Designing a minibinder against a Xanthomonadaceae porin family protein

The target is a porin family protein from Xanthomonadaceae.

Target sequence: MKKHFVLAIGLALASLSAPAMAEGQGFVRFEAGSSDVEFEFDGFRGSDEDTAYGVRGGYWFNPNVAIEGFYTRYYSQRYDDGFESASLKLHAVGVGVVGKKNFGGDQQGFYISGRGGFARGVATVDVDGSVEEADAGDVKPYVGVGVGYDFSPGFGLGLNYDQVKGGDEGLDVTARTLTLGLELRI

Starting binder: PSKEEVLDMAEKILEPHFLQPMIDEAKEERDNGEISEEEAEEKIKNLQESFKGMVEQIKKMFRRN

All structures and binding effects here are predicted by computer, and none has been measured at the bench.

The first mutant changes binder Val6 to Asn, His17 to Tyr and Met61 to Trp. Val6 sits against the target's Val125, Val127 and Glu132, His17 hydrogen bonds to its Asp48, and Met61 touches its Ala136 and Asp168. The mutant is expected to be a much weaker binder, so the starting design remains the incumbent. Asn6 hydrogen bonds to Glu132 but leaves both valines, Tyr17 trades Asp48 for Tyr79 and the Asp80 backbone, and Trp61 shifts toward Gly167 and Leu171. Lost hydrophobic contact and the lost Asp48 bond are both plausible costs.

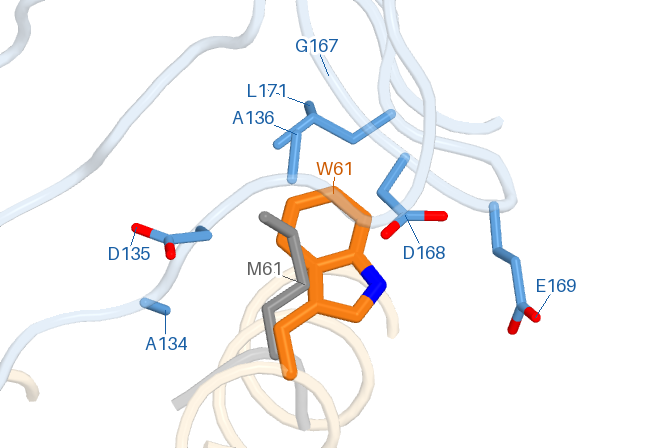
Met61 to Trp near target Ala136, Asp168 and Leu171, with the old side chain gray, the new one orange and target residues blue. Throughout, dashed lines are the polar contacts of just the one model drawn; the description keeps to bonds found in a majority of the models.

Next come Lys12 to Arg, Met61 to Val and Arg64 to Ala. Lys12 rests on target Tyr79, while Met61 and Arg64 meet target Asp168, the latter through a salt bridge. The prediction is essentially level, and the incumbent stays. Arg12 keeps Tyr79, Val61 keeps Asp168, and Ala64 has no lasting contact. The salt bridge seems dispensable, unless other changes offset its loss.

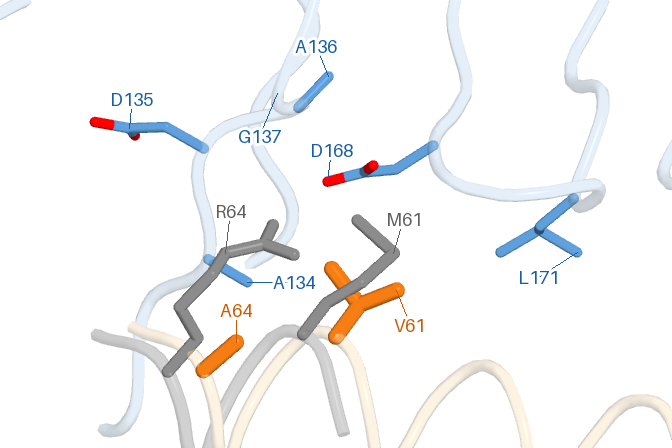
Met61 to Val and Arg64 to Ala beside target Ala136 and Asp168.

Phe18 to Met is paired with Phe51 to Ile. Phe18, on the first helix, lies across target Phe39, Phe44, Gly46, Ser47, Asp48 and Tyr75, and Phe51, on the second, also meets Phe44. This pair comes out far behind in the prediction. No reliable placement emerges, so there are no new contacts to read. Removing both rings from an aromatic patch may simply cost too much packing.

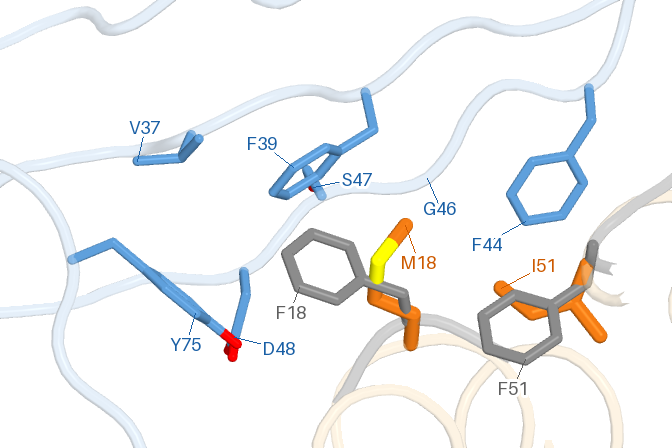
Phe18 to Met and Phe51 to Ile, with target Phe39, Phe44 and Tyr75.

Another mutant combines Pro1 to Ala, Phe51 to Leu and Phe62 to Ile. Pro1 touches target Val127 and Ser130, Phe51 touches Phe44, and Phe62 covers Ala123, Val125 and Glu132 through Ala134. A much weaker binder is expected, with no trustworthy bound arrangement. Smaller, branched side chains may fail to replace the flat rings, though no single mutation can be blamed.

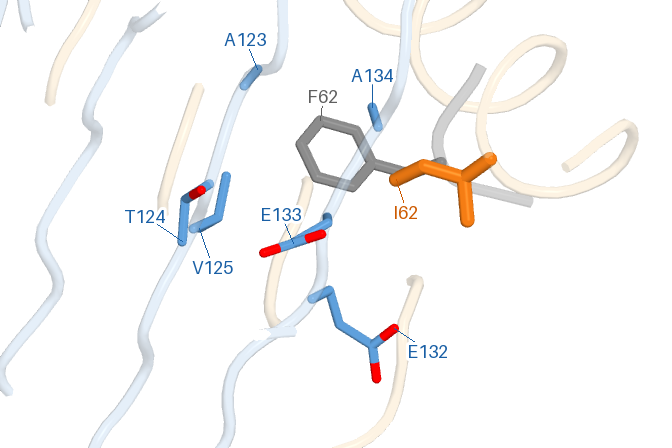
Phe62 to Ile against target Ala123, Val125 and Ala134.

Now Ile13 goes to Trp, Phe62 to Met and Asn65 to Gln. Ile13 nestles among target Gln77, Tyr79, Ala86, Ser87 and Leu88, Phe62 covers the patch around Val125, and Asn65 touches Ala134. The prediction puts this mutant far behind and leaves its position on the target uncertain. Tryptophan could be too bulky, or methionine a poor substitute for the ring.

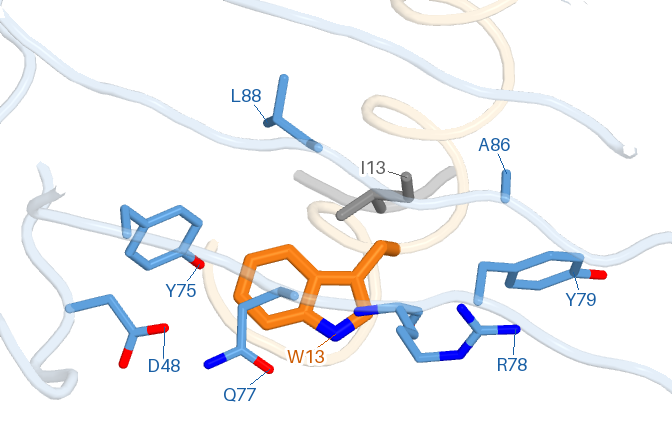
Ile13 to Trp, overlaid on the earlier design's pose, near target Gln77, Tyr79 and Leu88.

Phe18 to Tyr adds just a hydroxyl to the ring lying among target Phe39, Phe44 and Tyr75. This mutant is expected to be a stronger binder and becomes the incumbent. Tyr18 keeps the old packing and hydrogen bonds to the backbone of target Val37, while binder His17 picks up a bond to Gln77. The hydroxyl probably helps by reaching a polar partner without sacrificing the ring's fit.

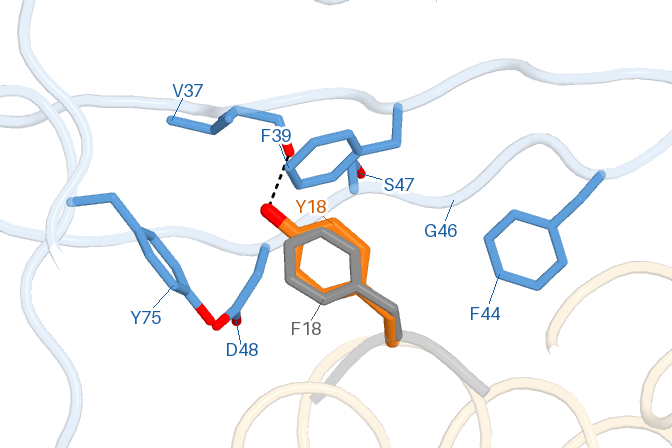
Phe18 to Tyr among target Val37, Phe39, Phe44 and Tyr75.

On that background, His17 goes to Arg and Ser50 to Lys. His17 hydrogen bonds to target Asp48 and Gln77, and Ser50 touches target Phe44. The pair comes out ahead in the prediction, and both mutations carry forward. Arg17 forms a salt bridge with Asp48 and keeps the Gln77 bond. Lys50 stays on Phe44 and bonds to the Asp42 backbone. Positive charge plausibly suits this acidic surface, but the credit cannot be divided.

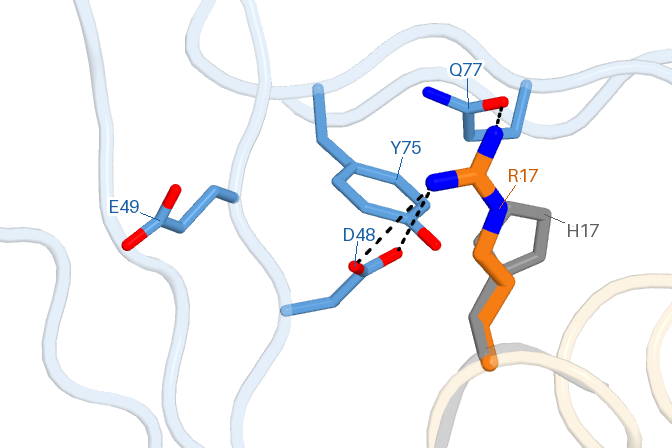
His17 to Arg beside target Asp48 and Gln77.

Arg17 to Lys and Lys50 to Arg exchange those basic residues, which bond to target Asp48 and Gln77 and to the Asp42 backbone, respectively. The result is expected to be a weaker binder. Lys17 still touches Asp48 and Gln77 but loses the salt bridge and hydrogen bond, and Arg50 lies against Gly43 and Phe44 without the backbone bond. Net charge is unchanged, so side-chain geometry apparently matters too.

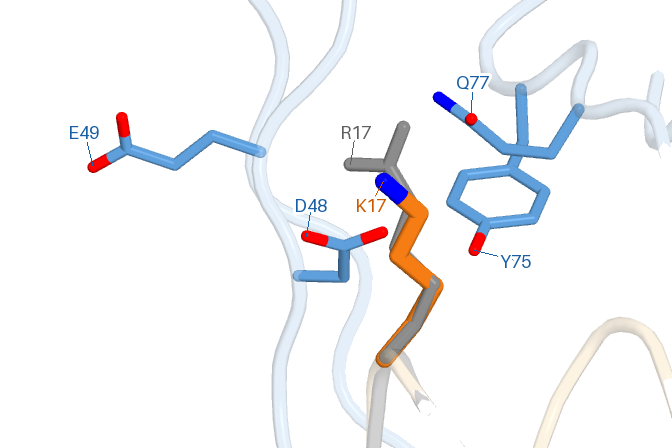
Arg17 to Lys with target Asp48 and Gln77.

Asn46 to Phe alters a second-helix residue with no consistent target contact. The predicted difference is negligible, and the mutation is not kept. Phe46 only grazes target Gly43, and binder Lys50 gains contact with Asp42. The ring probably has too little to bury itself against.

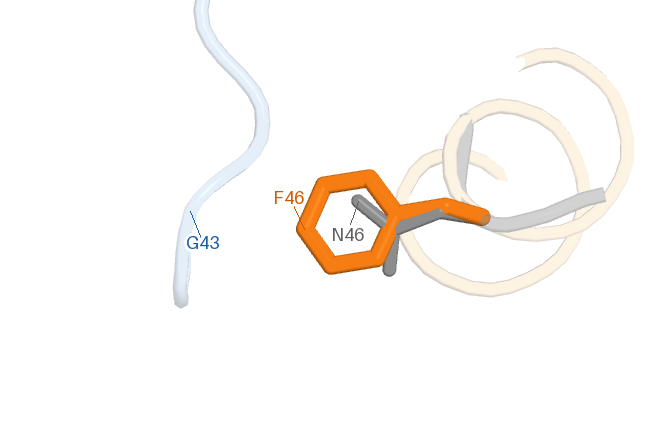
Asn46 to Phe near target Gly43.

Tyr18 to Phe is tried with Phe51 to Tyr. Tyr18 bonds to the target's Val37 backbone, and both residues touch its Phe44. In the prediction, this mutant falls behind. Phe18 loses the bond and the Phe44 contact, while Tyr51 stays on Phe44 without adding a hydrogen bond. The hydroxyl seems more useful at position 18.

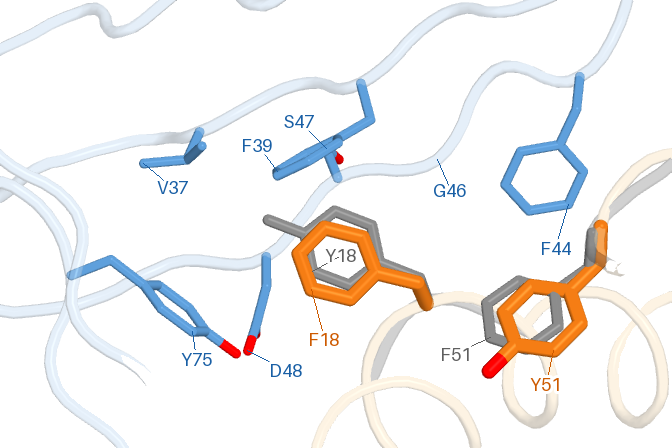
Tyr18 to Phe and Phe51 to Tyr around target Val37, Phe39 and Phe44.

Tyr18 to Phe is then made alone, again changing the residue bonded to target Val37. A weaker binder is expected. This time Phe18 keeps all the packing, including Phe44, but lacks the hydrogen bond. That supports a real role for the hydroxyl, and means Tyr51 need not have caused the previous decline.

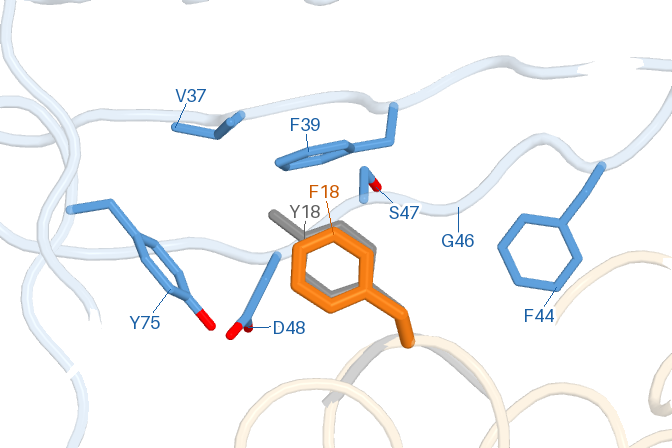
Tyr18 to Phe with target Val37, Phe39 and Tyr75.

Ile13 to Met and Leu14 to Ile change first-helix neighbors. Both touch target Leu88, and Ile13 also reaches Gln77, Tyr79, Ala86 and Ser87. Conservative as they look, they come out far behind in the prediction. Met13 keeps those partners and adds Arg78, but Ile14 scarcely reaches Leu88. Binder Lys12 also loses Tyr79, and Tyr18 loses Phe44. Altered branching may unsettle the helix, although the contacts only partly explain so large a drop.

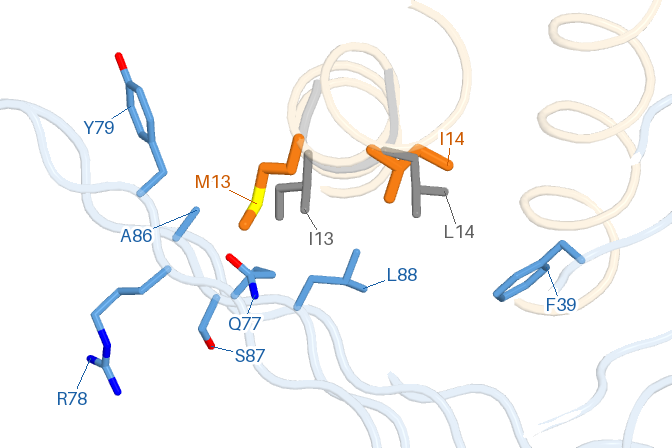
Ile13 to Met and Leu14 to Ile by target Tyr79, Ala86 and Leu88.

The next mutant carries Met9 to Tyr, Met22 to Leu and Asn46 to Phe. Met9 lies on target Tyr79, Glu84, Ala86 and Val127, Met22 touches Phe44, and Asn46 has no steady partner. It is expected to be a stronger binder, and all three mutations enter the incumbent. Tyr9 preserves the packing and hydrogen bonds to Glu84, Leu22 stays on Phe44, and Phe46 just brushes Gly43. Binder Lys50 now leans on Asp42 without its backbone bond. Since Phe46 alone changed little, Tyr9 or Leu22 probably contributes, with Tyr9 offering the more visible explanation.

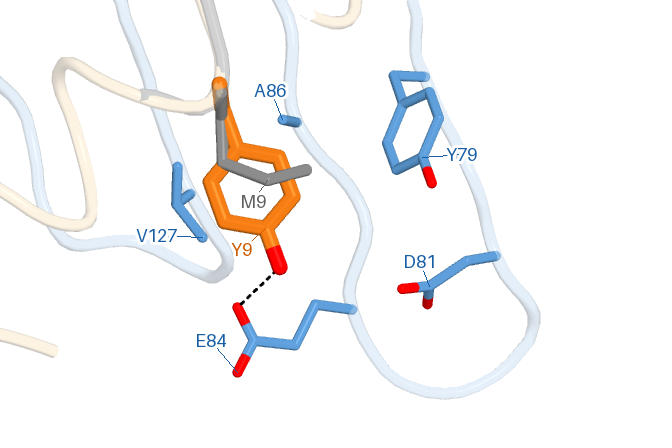
Met9 to Tyr among target Tyr79, Glu84, Ala86 and Val127.

Val6 to Tyr comes with Arg17 to Asn. Val6 touches target Val125, Val127 and Glu132, and Arg17 bonds to Asp48 and Gln77. The prediction places this pair behind the incumbent. Tyr6 extends to Val131 and the Ser130 backbone, but binder Pro1 loses Ser130 and Lys3 loses Glu132. Asn17 bonds to Tyr75, giving up Gln77 and the salt bridge. Crowding near the binder's N terminus and the lost charge pair could each outweigh the additions.

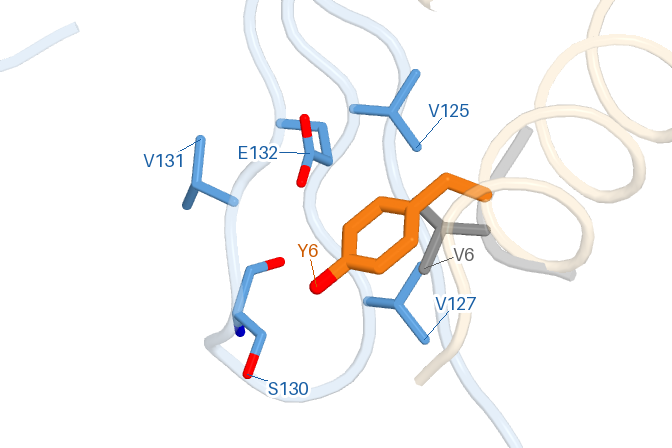
Val6 to Tyr beside target Val125, Val127, Ser130 and Glu132.

Val6 to Lys, Ile13 to Phe and Gly53 to Asn are tested together. Val6 lies by target Val125, Val127 and Glu132, Ile13 sits between Tyr79 and Leu88, and Gly53 hardly reaches Phe41. The mutant is expected to be a weaker binder. Lys6 gains a Glu132 salt bridge and a Ser130 hydrogen bond but leaves Val125, Phe13 adds Arg78, and Asn53 meets Phe41 and bonds to Asp42. Meanwhile binder Tyr9 loses its packing against Glu84, and Met54 loses Leu171. The extra polar bonds may not repay the disturbed fit.

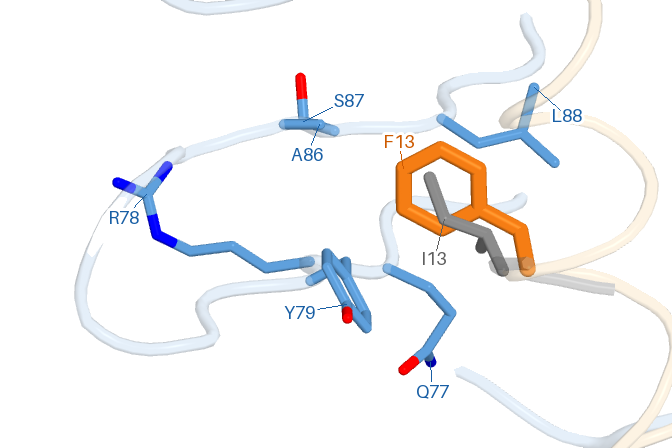
Ile13 to Phe with target Gln77, Arg78, Tyr79 and Leu88.

Phe51 to Val is combined with Asn65 to Tyr. Phe51 rests on target Phe44, and Asn65 touches Ala134 and bonds to the Asp135 backbone. This mutant comes out far behind in the prediction, without a dependable docked structure. Every mutant with an aliphatic residue at 51 has fared this way, which suggests the ring matters, though each carries other mutations.

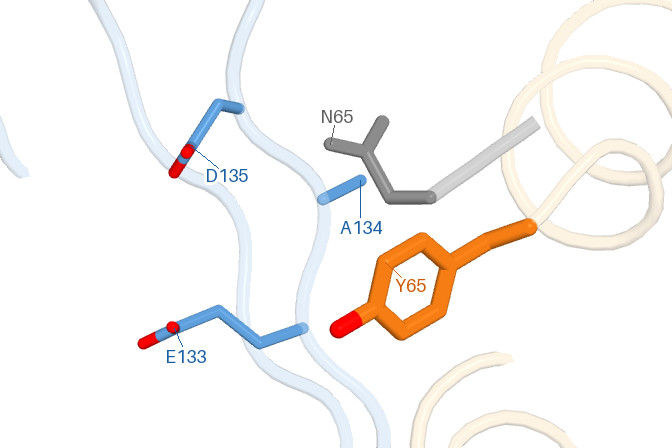
Asn65 to Tyr, overlaid on the earlier design's pose, near target Ala134 and Asp135.

Leu14 to Phe and Arg17 to Lys replace a contact with target Leu88 and the residue bonded to Asp48 and Gln77. A much weaker binder is expected. Phe14 spreads onto Tyr79, Ala86 and Ser87, Lys17 leaves its old partners for Tyr79, and binder Val6 and Tyr9 lose part of their packing. The first helix appears to have shifted, perhaps pushed by the larger ring and no longer tethered by arginine.

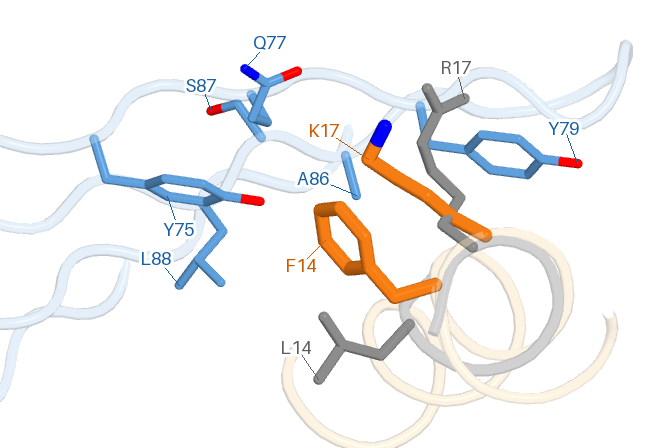
Arg17 to Lys and Leu14 to Phe, with the old binder overlaid on the new pose, near target Gln77, Tyr79 and Leu88.

The best design overall carries Met9 to Tyr, His17 to Arg, Phe18 to Tyr, Met22 to Leu, Asn46 to Phe and Ser50 to Lys. It is expected to be a much stronger binder than the start, and its interface is modelled with confidence.

Final binder: PSKEEVLDYAEKILEPRYLQPLIDEAKEERDNGEISEEEAEEKIKFLQEKFKGMVEQIKKMFRRN

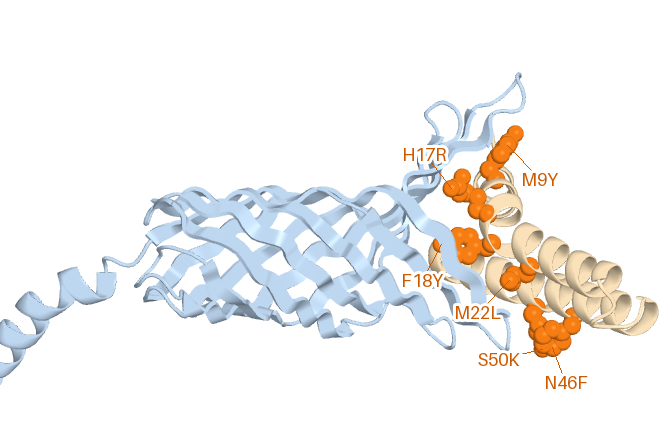
The final complex, with the target pale blue, the binder pale orange and side chains that differ from the start as orange spheres.

The predictions favor a binder that covers the target's hydrophobic patches and adds polar bonds without disturbing that fit. The best-supported choice is tyrosine at binder position 18, packed among target Phe39, Phe44 and Tyr75 and bonded to the Val37 backbone. Less directly, they favor Arg17 against target Asp48 and Gln77, Tyr9 reaching Glu84, and Lys50, which forms a salt bridge with Asp42 in the final model.

The remaining packing comes largely from binder Val6, Ile13 and Leu14 on the target's Val125, Val127, Tyr79 and Leu88, from Leu22, Phe51 and Met54 around its Phe44, and from Phe62 over its Ala123 and Val125. Positions 12, 46 and 64 look more forgiving. The predictions argue against removing the rings at 51 and 62, enlarging or reshaping 6, 13 and 14, and replacing Arg17 with lysine or asparagine, though these warnings all come from combined mutations.